# Nanobody variants against a Xanthomonadaceae single-stranded DNA-binding protein

Target, possibly a single domain of the protein: MHVEFKSKTSANHREYKNKWYGEQQAALHVAGADYPLPFKVNVERGHEYEPGQYNLAGDSFGTDQHGNLRLNRVRIGSRISAPPPLPKG

Starting nanobody, numbered sequentially along the chain: QVQLVESGGGLVQAGGSLTLSCVASGRTSSLLTVGWFRQAPGKEREFVAAIVIRLGITNYADSVKGRFTISRDDAKNTVYLQMNSLKPEETAVYYCAASPFIVIDYEPFSMDYWGQGTQVTVSS

Computed backbone of the complex, before any changes:
């Protein structure tokens, strides 16, 4: 399970508490699923996530009432070091 | 598109309980986040609770943790907010909101669909 950002672009920019924010779209990849789940995150303009693959931070997970691992929240963790994509031109 | 209709609001005494319902209609299979916000007179709309469909993630504002419970009935396309031990300061219009995205920052501007709201009045 990991997060993917395909673009550094954010949208729907607005000012909030004296800072400019946008929404950056991403995908949550779940093993065995046919499709990633779309998600979006608020980011300060100029601080968008670089394109690439990211781990979930460990505090994304907890246990349910039976002691089974469950996802409690999506927290973006460290970037996975992947080779750069082929040149696009 | 998606339409959201809230119900279950009304007058309740402090310490009492109330259940709000949000029925979604239209293209509801694309929804991933459904939540509740509230707005008291003269105040900004604030987050109360949300559920991320398919992942089972629930989140609550600190002020309601342990008293409010969000749940979903998949068969009815309905999300519920059970509100217990209500306080007079929780008097507000309660809004259902939804998004086809997983939303992890529960600011009002992050939600894509909104209901019309239901009034909750908590008397002392």
């Amino acid at each position: 399970m990991h997060v993917e950002f395909k673009s550094k672009t954010s949208a729907n920019h607005r000012e909030y508490k004296n800072k400019w924010y946008g929404e950056q779209q991403a995908a949550l990849h779940v093993a065995g699923a046919d499709y990633p789940l779309p998600f979006k995150v608020n980011v300060e303009r100029g601080h968008e996530y670089e394109p690439g693959q990211y781990n979930l931070a460990g505090d994304s997970f907890g246990t349910d009432q039976h002691g089974n691992l469950r996802l409690n929240r999506v927290r973006i963790g460290s970037r996975i070091s992947a080779p750069p994509p082929l040149p696009k031109g | 598109q998606v339409q959201l209709v809230e119900s279950g609001g009304g007058l309740v005494q402090a310490g009492g309980s109330l259940t709000l319902s949000c029925v979604a209609s239209g293209r509801t299979s694309s929804l991933l986040t459904v939540g509740w916000f509230r707005q008291a007179p003269g105040k900004e709309r604030e987050f109360v609770a949300a559920i991320v469909i398919r992942l089972g993630i629930t989140n609550y504002a600190d002020s309601v943790k342990g008293r409010f419970t969000i749940s979903r009935d998949d068969a009815k396309n309905t999300v519920y907010l059970q509100m217990n031990s209500l306080k007079p300061e929780e008097t507000a219009v309660y809004y259902c909101a939804a998004s086809p995205f997983i939303v992890i920052d529960y600011e009002p501007f992050s939600m894509d669909y909104w209901g019309q709201g239901t009034q909750v009045t908590v008397s002392s």

All structures and binding effects described here were computed, and none was measured.

## D112G

D112, in CDR3 of the nanobody, formed a salt bridge with target K40. For D112G, the predicted effect on binding was strongly unfavorable. No reliable complex emerged, and the starting design remained the parent sequence. Glycine removed the negative charge and loosened the backbone, either of which could have unsettled the loop.

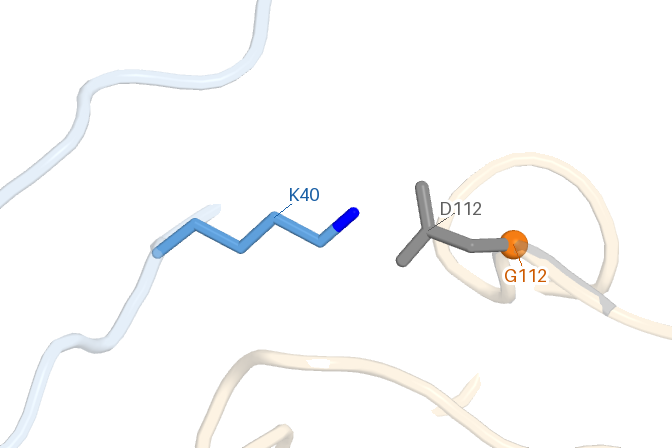
D112G overlaid on the parent pose near target K40, with the old side chain in gray, the new one in orange and target residues in blue. Only one of the repeated predictions is pictured each time, with dashes for its possible hydrogen bonds; the text counts only contacts that most of the models share.

## V103L + I104T

In CDR3, V103 grazed target K40, while I104 packed against target V41 and V74. Modelled with the target, the V103L + I104T variant appeared to be a stronger binder and became the parent sequence.

L103 rested against K40, probably helped by its longer reach. T104 packed on target F39 and V41 and made a backbone hydrogen bond to target R73. Nanobody Y106 also met R73, although D105 lost its hydrogen bond to the backbone of target N42. Neither mutation could be credited alone.

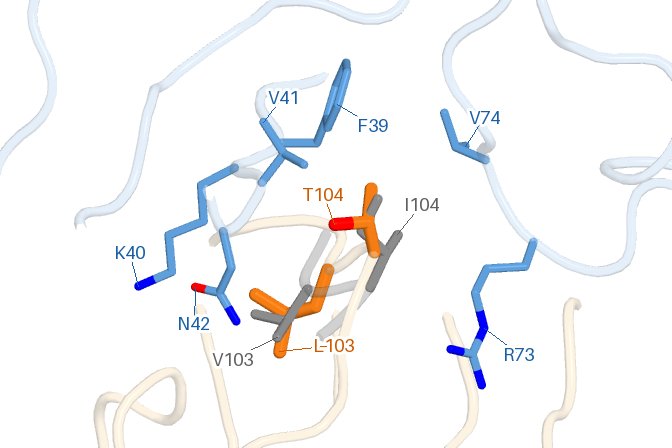
V103L + I104T with target F39, K40, V41, N42, R73 and V74.

## N59H + S99N + T104R + D112S

N59 in CDR2 hydrogen-bonded to the backbone of target N72. In CDR3, S99 brushed target K40, T104 contacted target F39, V41 and R73, and D112 paired with K40. Compared with the parent sequence, this variant showed a large loss of predicted affinity and had no dependable pose. Removing the salt bridge while adding an arginine near R73 plausibly suited this positively charged patch poorly.

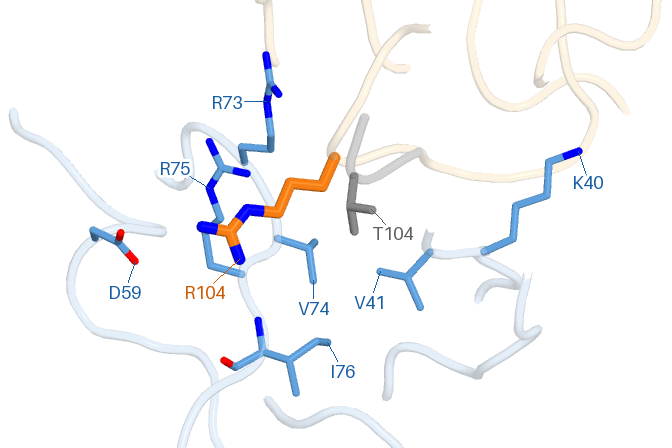
T104R overlaid on the parent pose near target K40, V41, R73 and V74.

## L32H + I102V + Y106F + S110N

L32 in CDR1 packed on target P38. In CDR3, I102 lay against target L37 and F39 and formed backbone-to-backbone hydrogen bonds with target P38 and K40. Y106 touched target R73, and S110 hydrogen-bonded to target E23 and, through its backbone, to K40. Together, the mutations strengthened the modelled association, and all four were carried forward.

H32 and V102 preserved their predecessors' contacts, while F106 had no consistent partner. N110 kept both bonds and added one to target N42. Nanobody T104 gained hydrogen bonds to R73 and the backbone of target V74, and D105 recovered its bond to the N42 backbone. This richer polar network may explain the gain, though no mutation was isolated.

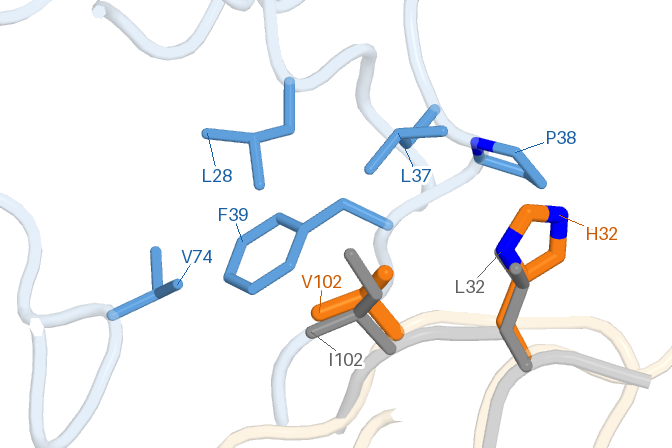
L32H and I102V with target L28, L37, P38, F39 and V74.

## F101H

F101 in CDR3 packed against target Q25, P38, F39 and K40. F101H yielded a binder predicted to grip the target far less firmly, and its placement was uncertain. Histidine is smaller and more polar, so this surface probably needed the broad, nonpolar face of the phenyl ring.

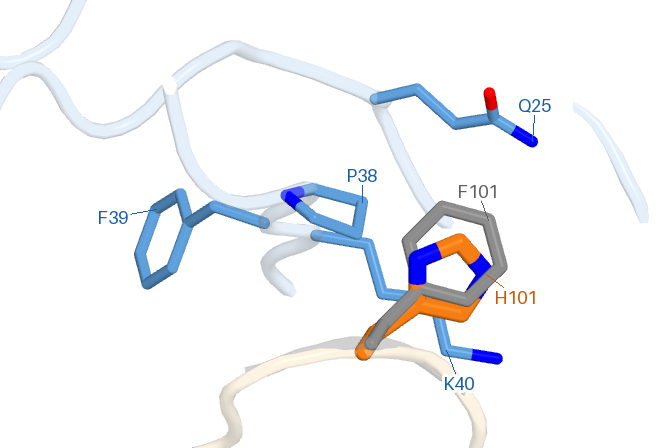
F101H overlaid on the parent pose among target Q25, P38, F39 and K40.

## D105E

D105 in CDR3 packed on target N42, hydrogen-bonded to its backbone and formed a salt bridge with target R73. D105E rendered the nanobody more potent in predicted binding, and the variant became the parent sequence.

E105 kept the N42 contacts and added another hydrogen bond to that residue, while nanobody H32 gained packing on target L37. The salt bridge disappeared, as did one bond from nanobody T104 to R73. The extra methylene apparently let the carboxylate engage N42 well enough to outweigh those losses.

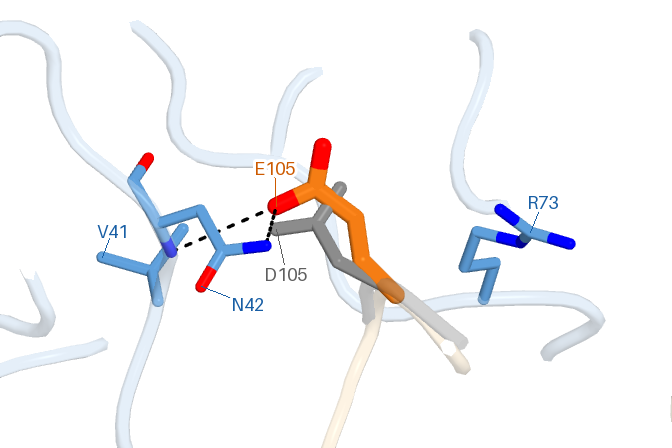
D105E with target V41, N42 and R73.

## I57L + N59R

In CDR2, I57 packed on target L71 and N72, and N59 hydrogen-bonded to the N72 backbone. The computed verdict on I57L + N59R was unfavorable, and the parent sequence was retained.

L57 kept its packing and also reached target R73. R59 gave up the hydrogen bond and lay against R73, bringing two positive charges together. Nanobody T104 gained packing on target V74 but lost its bonds to R73 and V74, and E105 lost its bond to the backbone of target N42. Repulsion may have displaced the neighboring CDR3, although the leucine could also have contributed.

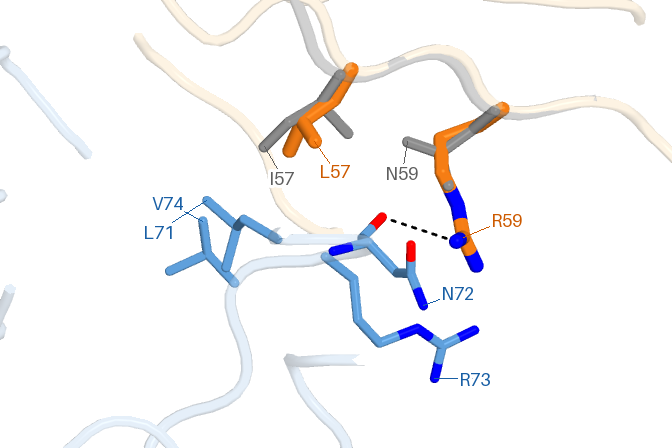
I57L + N59R with target L71, N72, R73 and V74.

## I57F

This mutation changed only I57, the CDR2 residue lying against target L71 and N72. In the modelled complex, the I57F variant seemed a weaker binder. F57 touched only L71, and nanobody T104 lost its backbone hydrogen bond to target R73. The rigid ring probably fitted this target loop less well than isoleucine did.

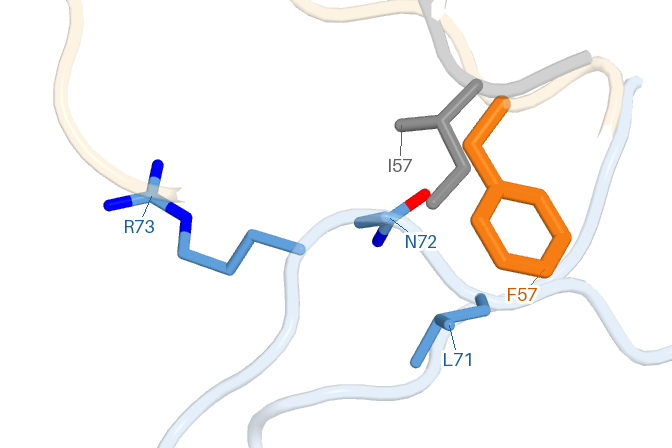
I57F with target L71, N72 and R73.

## F101G + V102G

F101 covered target Q25, P38, F39 and K40, while V102 packed on target L37 and F39 and paired its backbone with P38 and K40. Against the parent sequence, the double glycine variant showed a steep drop in computed affinity, with no credible pose. Glycines can still form backbone hydrogen bonds, but the lost packing and added flexibility likely undermined the pairing with the target strand.

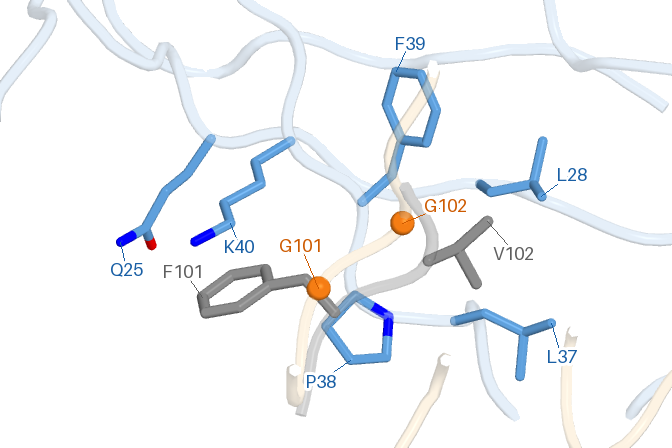
F101G + V102G overlaid on the parent pose near target Q25, L37, P38, F39 and K40.

## L55I + F109I

L55 in CDR2 packed on target L37, and F109 in CDR3 lay against target R14, Y16 and N42. L55I + F109I greatly weakened the predicted association and left the binding mode unresolved. Both positions stayed hydrophobic, which suggested that shape mattered. Isoleucine lacks a flat ring to lay against arginine and tyrosine, but its altered branching at position 55 may also have hurt.

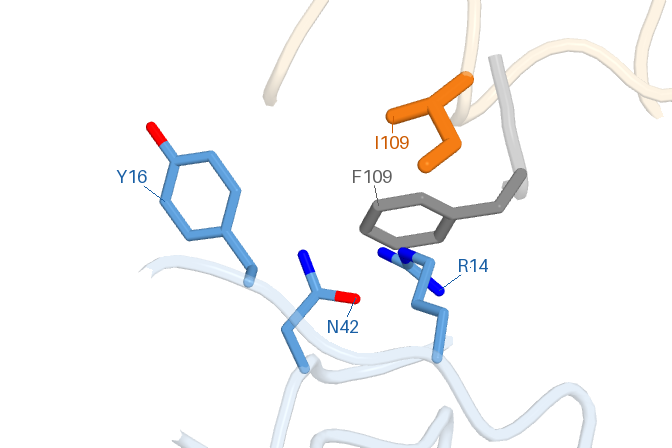
F109I with target R14, Y16 and N42.

## E105L + F109A

E105 packed on and hydrogen-bonded to target N42, which F109 also touched along with target R14 and Y16. E105L + F109A gave a binder expected to hold the target much less firmly. No trustworthy complex was obtained. The leucine side chain cannot hydrogen-bond and alanine offers little surface, so two supports around N42 were probably lost together.

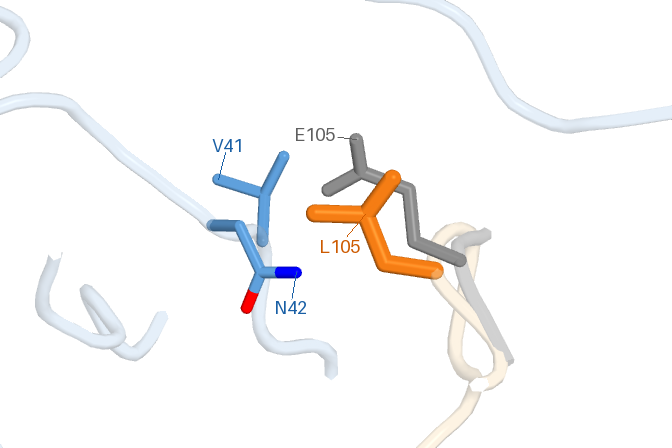
E105L overlaid on the parent pose near target V41 and N42.

## L55S + P100S + F109W + N110D

L55 contacted target L37, P100 in CDR3 lightly touched target P38, and F109 packed on target R14, Y16 and N42. N110 hydrogen-bonded to target E23, N42 and K40. These mutations made the nanobody far less potent in predicted binding, without a well-defined pose. D110 would place a negative charge beside E23, but lost hydrophobic packing, a freer backbone and a larger ring were also possible causes.

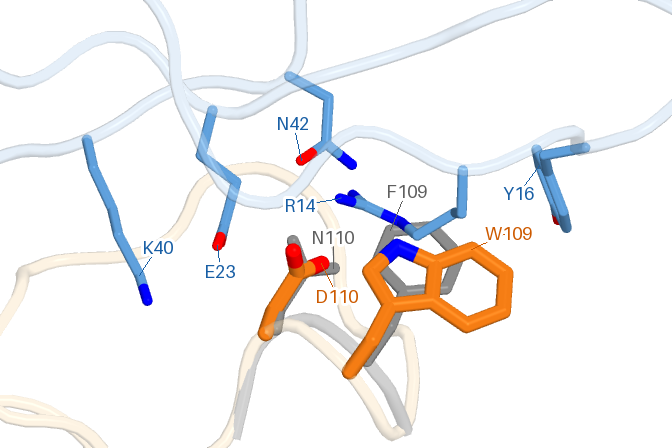
F109W and N110D overlaid on the parent pose near target R14, Y16, E23, K40 and N42.

## L103F

L103 in CDR3 packed against target K40. The predicted effect of L103F on binding was highly unfavorable.

F103 still touched K40, and nanobody L55 gained contact with target V30. However, nanobody T104 lost its hydrogen bond to the backbone of target V74, and E105 lost both its packing on target N42 and its bond to that residue's backbone. The bulkier ring seemingly pushed the adjoining stretch of CDR3 out of position.

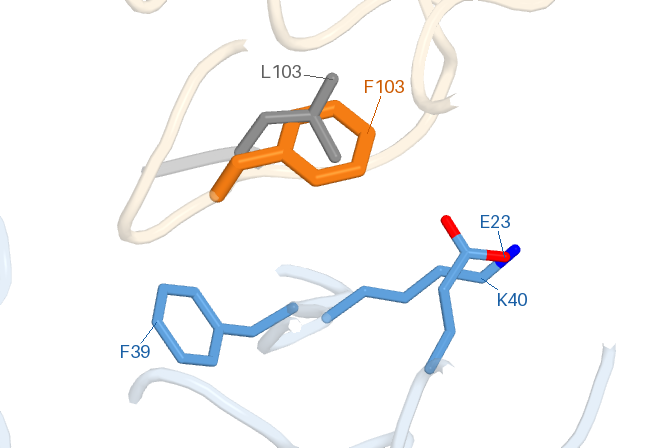
L103F with target E23, F39 and K40.

## E105Y

E105 engaged target N42 through packing and hydrogen bonds. The modelled E105Y variant appeared to be a much weaker binder.

Y105 packed on target V41 and N42 but made no hydrogen bonds to them. Nanobody T104 exchanged its bonds to target R73 and V74 for packing on V74, and H32 lost contact with target L37. Aromatic packing seemed a poor substitute for the polar contacts of either acidic residue.

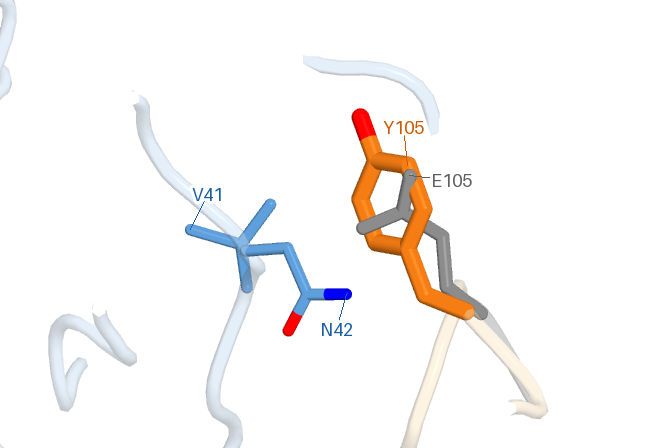
E105Y with target V41 and N42.

## L55Y + F106H

L55 rested on target L37, whereas F106 only skimmed target R73. Relative to the parent sequence, L55Y + F106H showed a severe loss of predicted affinity and could not be placed reliably. Tyrosine may have been too large for the site at L37, although an effect of H106 on the CDR3 loop could not be excluded.

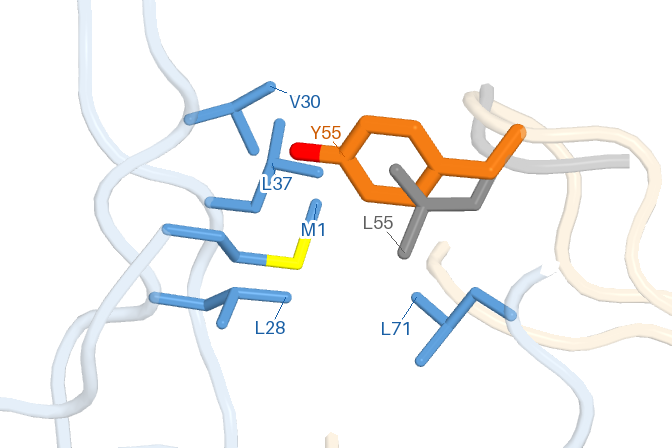
L55Y overlaid on the parent pose near target M1, L28, V30, L37 and L71.

## L55Y + T58W + E107M + F109W

In CDR2, L55 packed on target L37 and T58 grazed target N72. In CDR3, E107 hydrogen-bonded to target Y16, and F109 contacted target R14, Y16 and N42. The combination sharply weakened the computed association and produced no convincing pose. Methionine would likely forfeit the Y16 bond, and the larger aromatic residues may have crowded the interface.

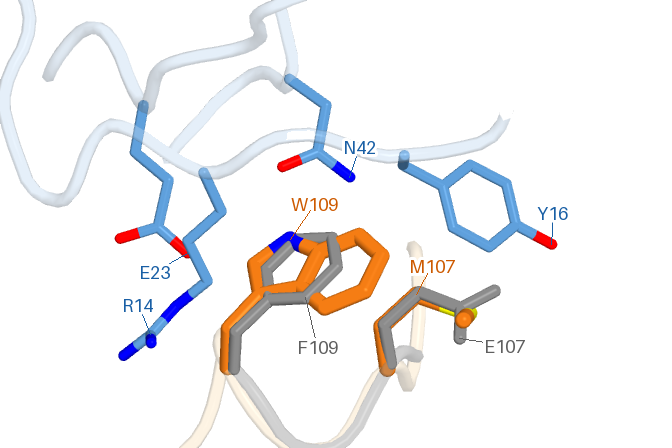
E107M and F109W with target R14, Y16, E23 and N42.

## R54T + N59Q + F101Y + V102E

In CDR2, R54 made marginal contact with target L37, and N59 bonded to the backbone of target N72. F101 and V102 together covered target Q25 and the strand from L37 to K40. This variant was predicted to grip far less firmly, and its orientation was indeterminate. Placing a charged glutamate against hydrophobic L37 and F39 was a likely cause, though the other mutations were not tested separately.

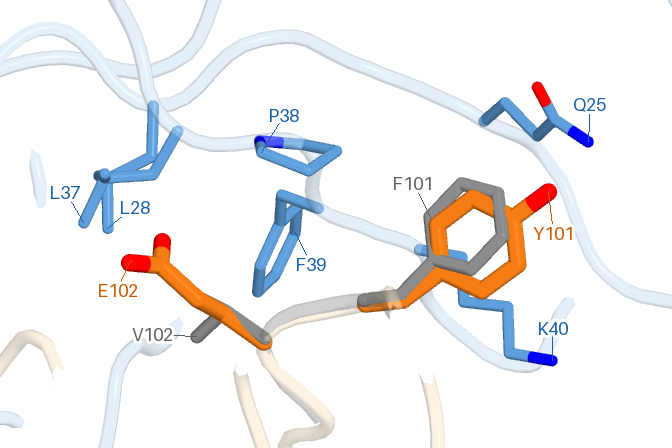
F101Y and V102E overlaid on the parent pose near target Q25, L28, L37, P38, F39 and K40.

## Final design and target preferences

The best design carried L32H + I102V + V103L + I104T + D105E + Y106F + S110N. Its predicted binding was far better than that of the starting nanobody, and its interface was modelled with confidence.

Final sequence: QVQLVESGGGLVQAGGSLTLSCVASGRTSSLHTVGWFRQAPGKEREFVAAIVIRLGITNYADSVKGRFTISRDDAKNTVYLQMNSLKPEETAVYYCAASPFVLTEFEPFNMDYWGQGTQVTVSS

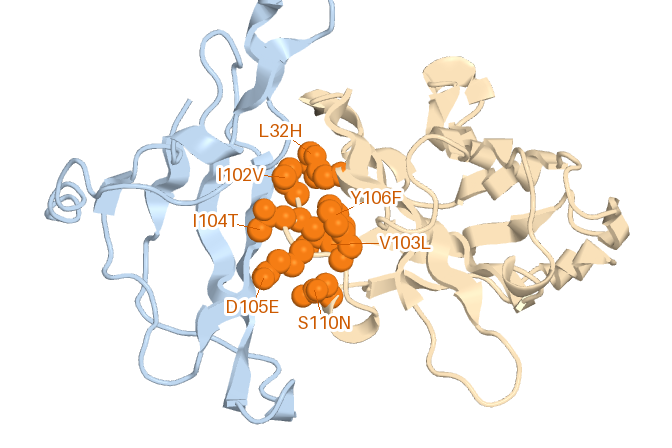
The final complex, with the target in pale blue, the nanobody in pale orange and side chains differing from the start as orange spheres.

The predictions favored a CDR3 running along target L37 to N42, with phenylalanine at nanobody position 101, a compact hydrophobic residue at 102 to support backbone pairing, and leucine at 103. Around this core they favored polar partners: T104 for target R73 and V74, E105 for target N42, N110 for target E23, K40 and N42, and the acidic D112 for target K40.

At the edges, the preferred design used nanobody H32 and L55 on target L37, I57 and N59 on the target loop at L71 and N72, and E107 and F109 near target Y16. Every variant altering L55 or F109 was predicted to bind far worse, though each also carried other mutations.

Single mutations argued against histidine at 101, glycine at 112 and aromatic rings at 57, 103 or 105. More tentatively, the combined variants argued against positive charge near target R73 and negative charge beside target E23 or on the hydrophobic patch at target L37 and F39.